# Substitutions in a nanobody directed at a bacterial GTPase

The surface that this nanobody covers combines helix and loop. It runs along a helix bearing aromatic and aliphatic side chains, into the loop that follows, and across a second loop that leads to a short helical turn. The target is a GTPase from Oxalicibacterium faecigallinarum, possibly one domain of the full protein. All structures here are predicted, and every verdict on binding is computed from them rather than measured.

Target sequence: MIPTTLVTGSSSFHRDTAILSQLDPALHTAIILEGLSDGRDVFPSPDVSRIQLHRIAAGCMCCTGNLVMRVTLNRLLRSKPDRLFISVANDLHLAQLRDVLMAPPYDQYLNLTDDLRLP

Starting nanobody sequence: EVQLVESGGGLVQPGGSLRLSCVGSGRLEDLVYVGWYRQAPGQEPEFLARIFNTGKIKYADSVKGRFTISRDLAKSTVYLQMDYLKPEDTAVYYCNALDYKTERHAWGQGTQVTVSS

Folding the sequences together gives this model.
Amino acid sequence: MIPTTLVTGSSSFHRDTAILSQLDPALHTAIILEGLSDGRDVFPSPDVSRIQLHRIAAGCMCCTGNLVMRVTLNRLLRSKPDRLFISVANDLHLAQLRDVLMAPPYDQYLNLTDDLRLP
Amino acid sequence: EVQLVESGGGLVQPGGSLRLSCVGSGRLEDLVYVGWYRQAPGQEPEFLARIFNTGKIKYADSVKGRFTISRDLAKSTVYLQMDYLKPEDTAVYYCNALDYKTERHAWGQGTQVTVSS
């Protein structure tokens, strides 16, 4: 089971830096980021080659039955990462996202940890 | 924009030690982290170590146990102590930081480390 942490609150920059501070270089880490890149790339170029990054457009993570999230997650799971972080731009639909992650088929692969909630 | 200057590189025999310094132009507390990378000719850049403004430290597995990152906040300086050096450690060593204010990376110009008998 893949430890999976939802990262919420603050700005995308602060959520990204929080993820960076939690990274274990020995692990294959996948990261799903909600929102556009604002030209402020937190993850240094050398590190990006060792991290599996996926970006989802703002608002697409929880809309329309979570289709974009499900497609992204299915692709990501093929590479069998050791760790997963999901950066969520808006917590209004966080419960719906948790329901998707805790339901079949993802409940076989993912183990939700405590959220990383930023002020 | 923060400026970073590395020093302390040079020629050392296998099994020897060096301490690299990275001096920042501003307060280290205003940076998300300061870290060290290296690049040998024809190779991809390699992450070595990073110290966050909180004091949390991360090391690459390839150097864990041999390299130690530390800092002196009063001197705005981050150190990389390198022990038990091997010829494979020969590279240009770069200091890097992520600046809270600009939200961008800063890189030093690099310092050469050569491990040879």

Residues are numbered sequentially along each chain, not by an antibody convention. In the starting model, the nanobody's CDR1 and CDR2 lie against target Phe13, Thr17, Leu20 and Ser21. CDR3 meets Phe13 and the target loop from Arg40 to Pro44, while framework residues cover Pro25, Pro44, Pro46 and Asp47. Each mutant is made from, and compared with, the best design so far, called the template.

## Mutant 1: E103D

Following E103D, the binder–target complex shows severely impaired binding in the prediction. Glu103, in the binder's CDR3, rests against target Phe13 and Arg40. Aspartate keeps the charge but is one methylene shorter, and the mutant cannot be placed reliably on the target. The position probably needs reach, which charge alone cannot supply.

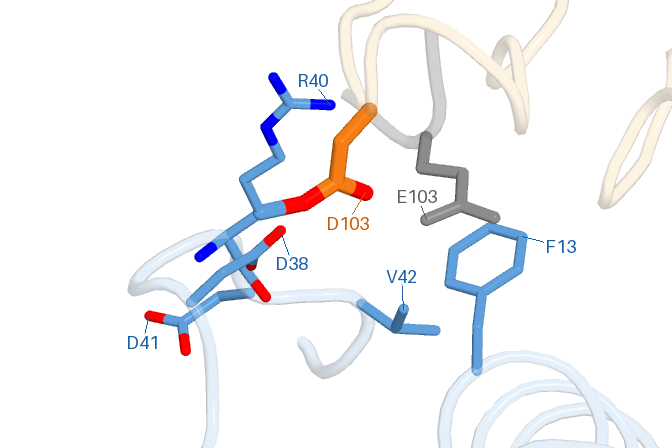
E103D beside target Phe13, Asp38, Arg40, Asp41 and Val42, with the old side chain in gray, the new one in orange and target residues in blue. Only one of the repeated predictions is pictured each time, with dashes for its possible hydrogen bonds; some don't hold up in repeat predictions, and the text doesn't count them.

## Mutant 2: Y100E

Y100E appears inconsequential for predicted binding. The ring of Tyr100, in CDR3, lies against target Phe13, whereas glutamate only grazes Phe13 and His14. The aromatic contact therefore seems dispensable. With no clear gain, the template keeps its tyrosine.

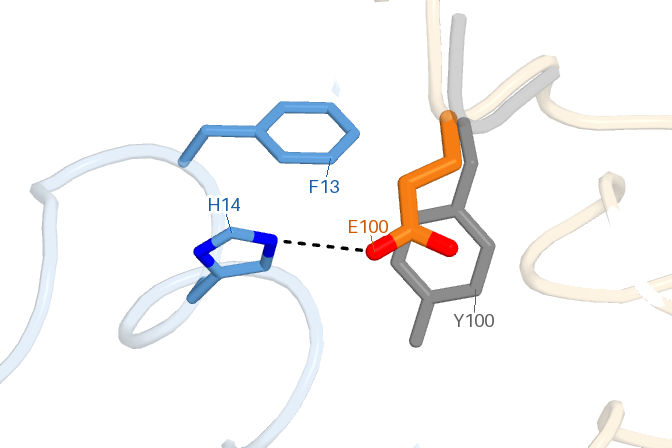
Y100E near target Phe13 and His14.

## Mutant 3: R50K

With R50K, predicted binding weakens sharply. Arg50, in CDR2, forms a salt bridge with target Asp47, and the lysine mutant has no dependable binding arrangement. Both residues are positive, but arginine is longer, and its flat guanidinium group is well shaped to pair with a carboxylate. That geometry may be what Asp47 requires.

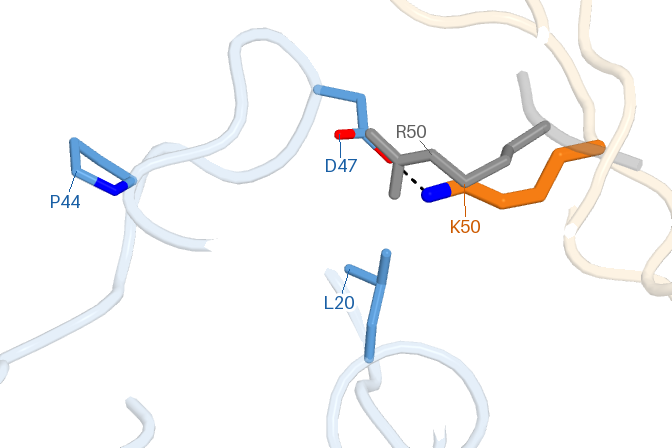
R50K with target Leu20, Pro44 and Asp47.

## Mutant 4: L98V

Following L98V, the modelled complex shows greatly impaired binding. Leu98, in CDR3, touches both Phe13 on the target helix and Val42 on the target loop. With valine, the binder's position becomes uncertain. Valine is also hydrophobic, but it is shorter and branches next to the backbone, so it probably cannot span these residues.

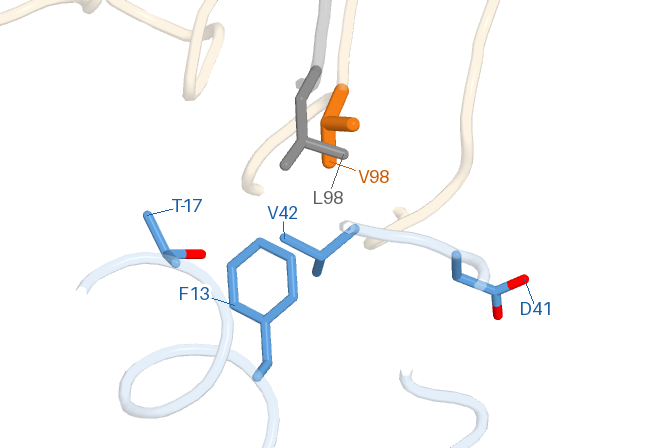
L98V among target Phe13, Thr17, Asp41 and Val42.

## Mutant 5: K58V and H105Q

Together, K58V and H105Q appear beneficial to predicted binding. In CDR2, Lys58 hydrogen-bonds to the backbone of target Leu23; valine instead makes a nonpolar contact with the ring of Pro25. In CDR3, His105 hydrogen-bonds to the backbone of target Asp41 and Val42. Glutamine bonds to the backbone of Asp41 and Phe43, keeps the contact with Pro44 and also leans on Asp41.

A flexible amide, able to donate and accept hydrogen bonds, plausibly suits this exposed backbone. Neither substitution is tested alone, so the credit cannot be divided. Both pass into the new template.

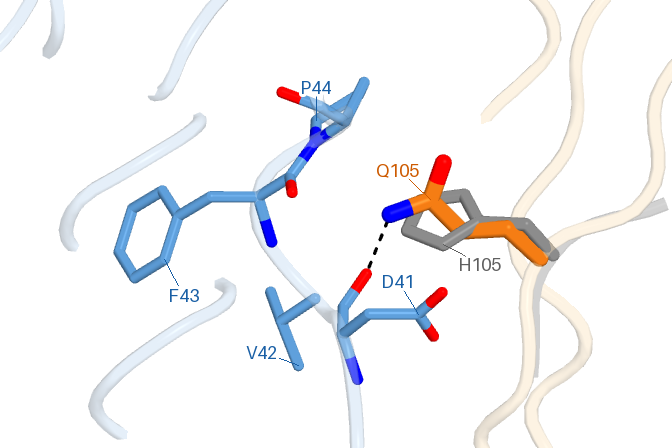
H105Q along target Asp41, Val42, Phe43 and Pro44.

## Mutant 6: E103Q

With E103Q, predicted binding improves. In the current template, Glu103 lies against target Phe13 and Arg40 and forms a salt bridge with the arginine. Glutamine preserves the packing and replaces the salt bridge with a hydrogen bond. Elsewhere, binder Tyr33 gains a hydrogen bond to the Val42 backbone and a contact with Pro44.

An exposed salt bridge often yields little, because both charges must shed water. A neutral amide of the same length may sit more comfortably beside Phe13. Gln103 joins the template.

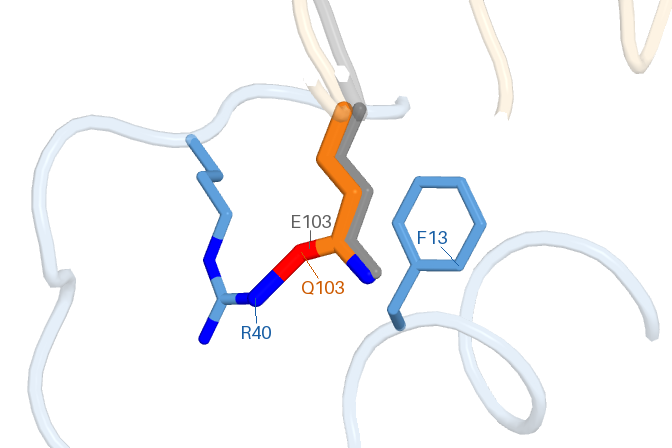
E103Q beside target Phe13 and Arg40.

## Mutant 7: Q103E and Q105N

Following Q103E and Q105N, the complex is predicted to show impaired binding. The restored Glu103 touches target Phe13 but loses the packing and hydrogen bond that glutamine makes with Arg40. The shorter Asn105 still meets Pro44, but bonds to the backbone of Asp41 and Val42 in place of Asp41 and Phe43. Binder Tyr33 also lets go of Pro44, and binder Arg50 of Leu20.

Undoing the previous substitution could account for the decline, so the effect of asparagine remains uncertain. The template retains both glutamines.

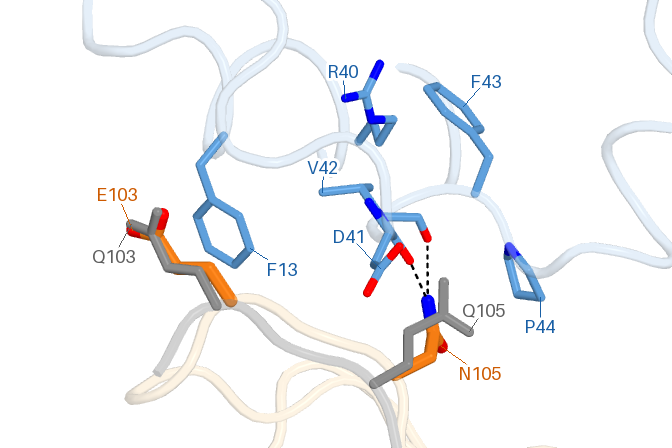
Q103E and Q105N with target Phe13, Arg40, Asp41, Val42, Phe43 and Pro44.

## Mutant 8: Y33P and L98D

The pair Y33P and L98D appears highly detrimental to predicted binding. Tyr33, in CDR1, contacts target Leu20, Pro44 and the Val42 backbone, while Leu98 covers Phe13 and Val42. No trustworthy complex emerges for the mutant. Proline removes the aromatic ring and hydroxyl and constrains the backbone, and aspartate brings a charge to a hydrophobic patch. Either could be enough to explain the loss.

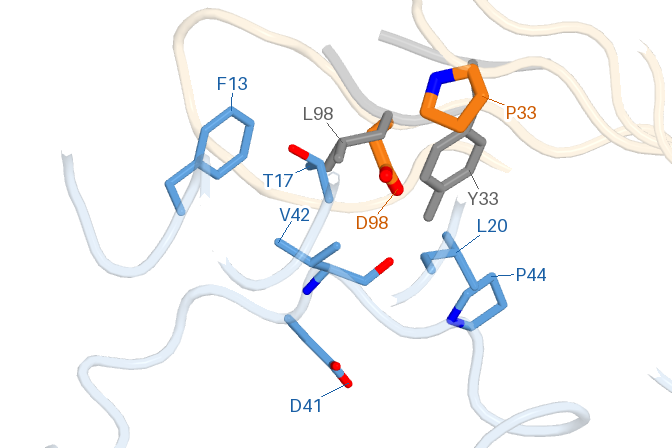
Y33P and L98D, laid onto the template's pose, with target Phe13, Thr17, Leu20, Asp41, Val42 and Pro44.

## Mutant 9: K56R

With K56R, computed binding weakens greatly. Lys56, in CDR2, hydrogen-bonds to the backbone of target Ser21. Arginine keeps this bond and also reaches the Leu23 backbone, but binder Tyr33 and Trp107 both lose Pro44, and binder Arg50 loses Leu20. Accommodating the larger side chain may shift the whole nanobody. An added hydrogen bond has to be weighed against its effects across the interface, and Lys56 stays.

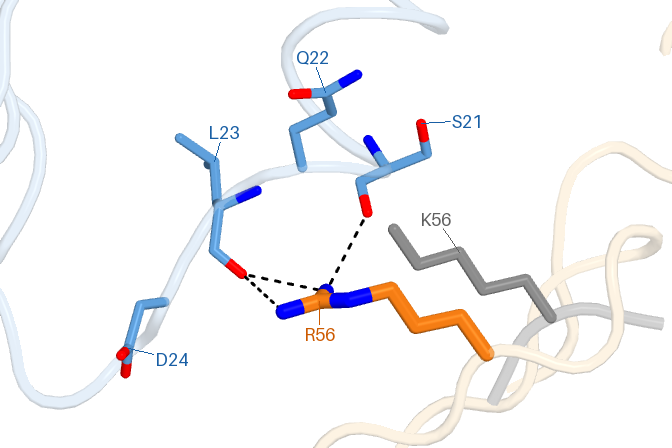
K56R near target Ser21, Gln22, Leu23 and Asp24.

## Mutant 10: Y100E

Following Y100E on the present template, the modelled complex shows improved binding. As in mutant 2, tyrosine's contact with target Phe13 gives way to a glutamate that only brushes Phe13 and His14. These contacts do not explain the gain. The template has since acquired Val58, Gln103 and Gln105, which suggests that the value of a substitution depends on its background. Glu100 is carried forward.

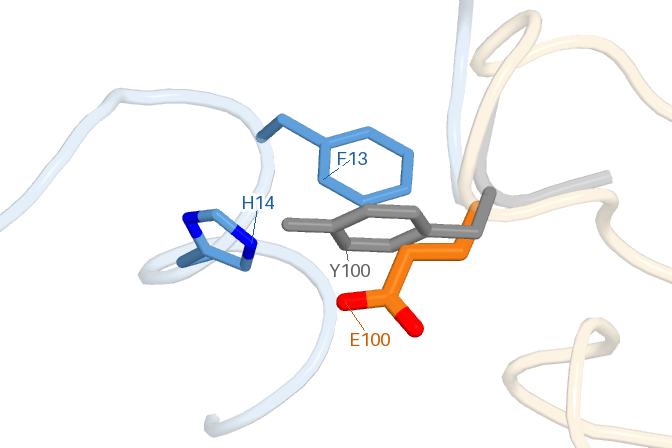
Y100E beside target Phe13 and His14.

## Mutant 11: L98Y

L98Y appears strongly detrimental to predicted binding. Leucine's contacts with target Phe13 and Val42 are given up for a mutant with no well-defined placement. Tyrosine is larger, more rigid and polar at its tip, and may not fit the space. Taken with L98V, this suggests a site that is selective for size and shape as well as hydrophobicity.

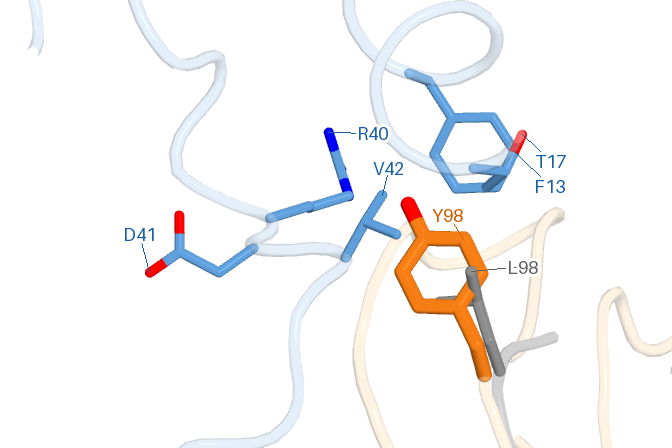
L98Y, laid onto the template's pose, with target Phe13, Thr17, Arg40, Asp41 and Val42.

## Mutant 12: Q103V

With Q103V, predicted binding weakens markedly. Gln103 lies against both Phe13 and Arg40 of the target, but valine reaches only Phe13. Framework Trp107 of the binder also loses its contact with Pro44. As with aspartate, a short side chain seems inadequate here, and valine also lacks a polar tip to offer the arginine.

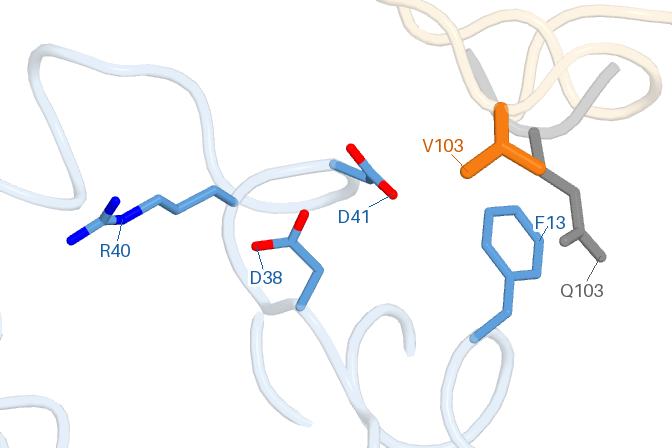
Q103V with target Phe13, Asp38, Arg40 and Asp41.

## Mutant 13: F52V and N96L

Following F52V and N96L, the complex shows severely impaired binding in the model. Phe52, in CDR2, covers target Leu20 and Ser21, while Asn96, at the base of CDR3, scarcely meets Pro44. The mutant does not settle convincingly on the target. Valine offers the helix much less surface than phenylalanine, and leucine may disturb the base of the CDR3 loop, but the two effects cannot be separated.

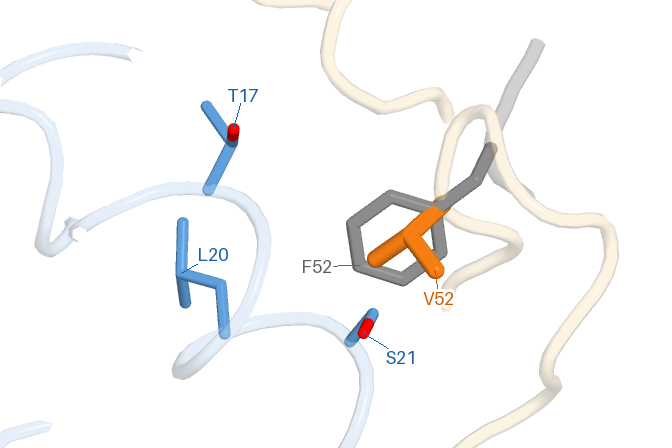
F52V facing target Thr17, Leu20 and Ser21.

## Mutant 14: Q103W

Q103W appears very detrimental to predicted binding. Glutamine fits against target Phe13 and Arg40, whereas the tryptophan mutant yields no reliable complex. An indole ring could in principle stack with either residue, but it is probably too bulky here. The variants at position 103 together point to a long, slender side chain, preferably uncharged.

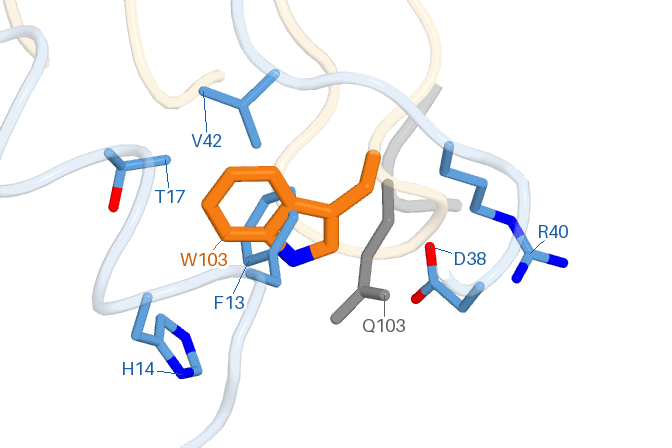
Q103W, laid onto the template's pose, with target Phe13, His14, Thr17, Asp38, Arg40 and Val42.

## Mutant 15: Y33R

With Y33R, predicted binding weakens drastically. Tyr33 lies against target Leu20 and Pro44 and hydrogen-bonds to the Val42 backbone; with arginine, the binder's placement is unresolved. Arginine can donate hydrogen bonds, but it would put a charge between nonpolar residues and close to the binder's own Arg50. Tyrosine's ring and neutral hydroxyl seem better matched to this site.

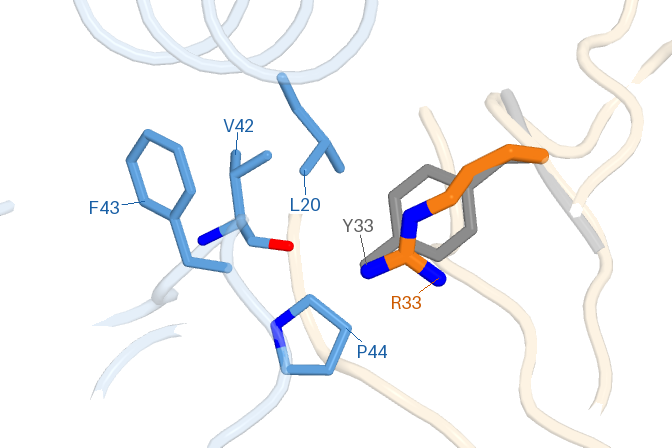
Y33R, laid onto the template's pose, with target Leu20, Val42, Phe43 and Pro44.

## Mutant 16: N96V

Following N96V, the complex is predicted to show greatly impaired binding. Binder Asn96 only grazes target Pro44, and valine makes no consistent target contact. The larger changes lie elsewhere. Binder Tyr33 loses Pro44 and its bond to the Val42 backbone, and framework Tyr37 also loses Pro44. New contacts, from binder Asp61 to Ala26 and by a hydrogen bond from binder Glu100 to His14, do not compensate.

Asn96 may therefore help to position the binder residues around Pro44. If so, N96L could also have contributed to the decline of mutant 13.

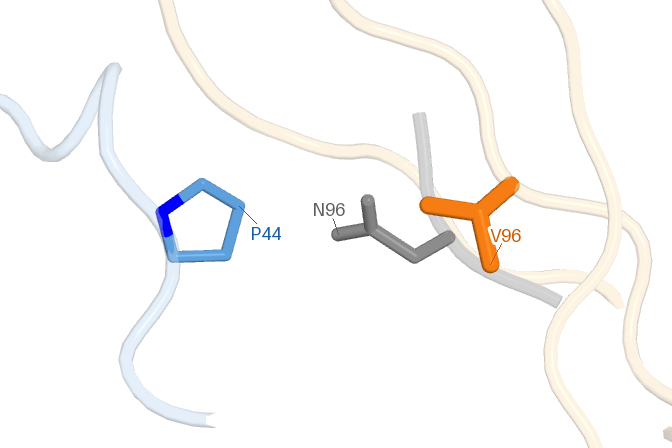
N96V near target Pro44.

## The final design

The best design overall is mutant 10, which carries K58V, Y100E, E103Q and H105Q. It is predicted to bind far better than the starting nanobody, and its interface is modelled with confidence.

Final nanobody sequence: EVQLVESGGGLVQPGGSLRLSCVGSGRLEDLVYVGWYRQAPGQEPEFLARIFNTGKIVYADSVKGRFTISRDLAKSTVYLQMDYLKPEDTAVYYCNALDEKTQRQAWGQGTQVTVSS

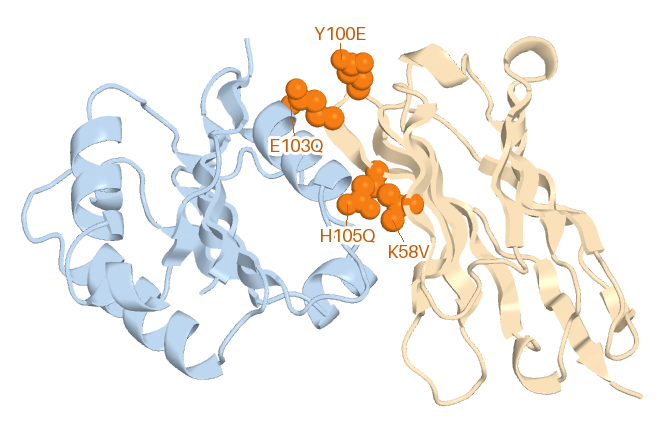
The whole final complex, with the target in pale blue, the binder in pale orange and the side chains that differ from the start as orange spheres.

## What this target wants from a binder

The predictions favor closely fitted cover for the target's nonpolar surface. Binder Leu98 spans Phe13 and Val42, and Tyr33 links Leu20 to Pro44 and the Val42 backbone. Phe52 lies over Leu20 and Ser21, and Val58 meets Pro25, though neither is tested alone. Val32 against the helix, and framework Tyr37, Pro45, Phe47 and Trp107 against the target's prolines, complete the cover but are never varied. Several mutants with weaker predicted binding lose contacts with Pro44, so packing there seems worth protecting.

Among polar residues, the predictions favor binder Arg50 opposite Asp47, Lys56 at the Ser21 backbone and Gln103 against Phe13 and Arg40. Gln105, adopted together with Val58, pairs with the backbone of Asp41 and Phe43. Asn96 is worth keeping despite its slight contact, and position 100 needs no aromatic ring, with glutamate preferred in the later background.

The predictions disfavor shrinking or enlarging the binder's side chains at 98 and 103, placing arginine at 33 and putting valine at 96. They also warn against treating lysine and arginine as interchangeable at 50 or 56. On this surface, length and shape appear to matter at least as much as charge.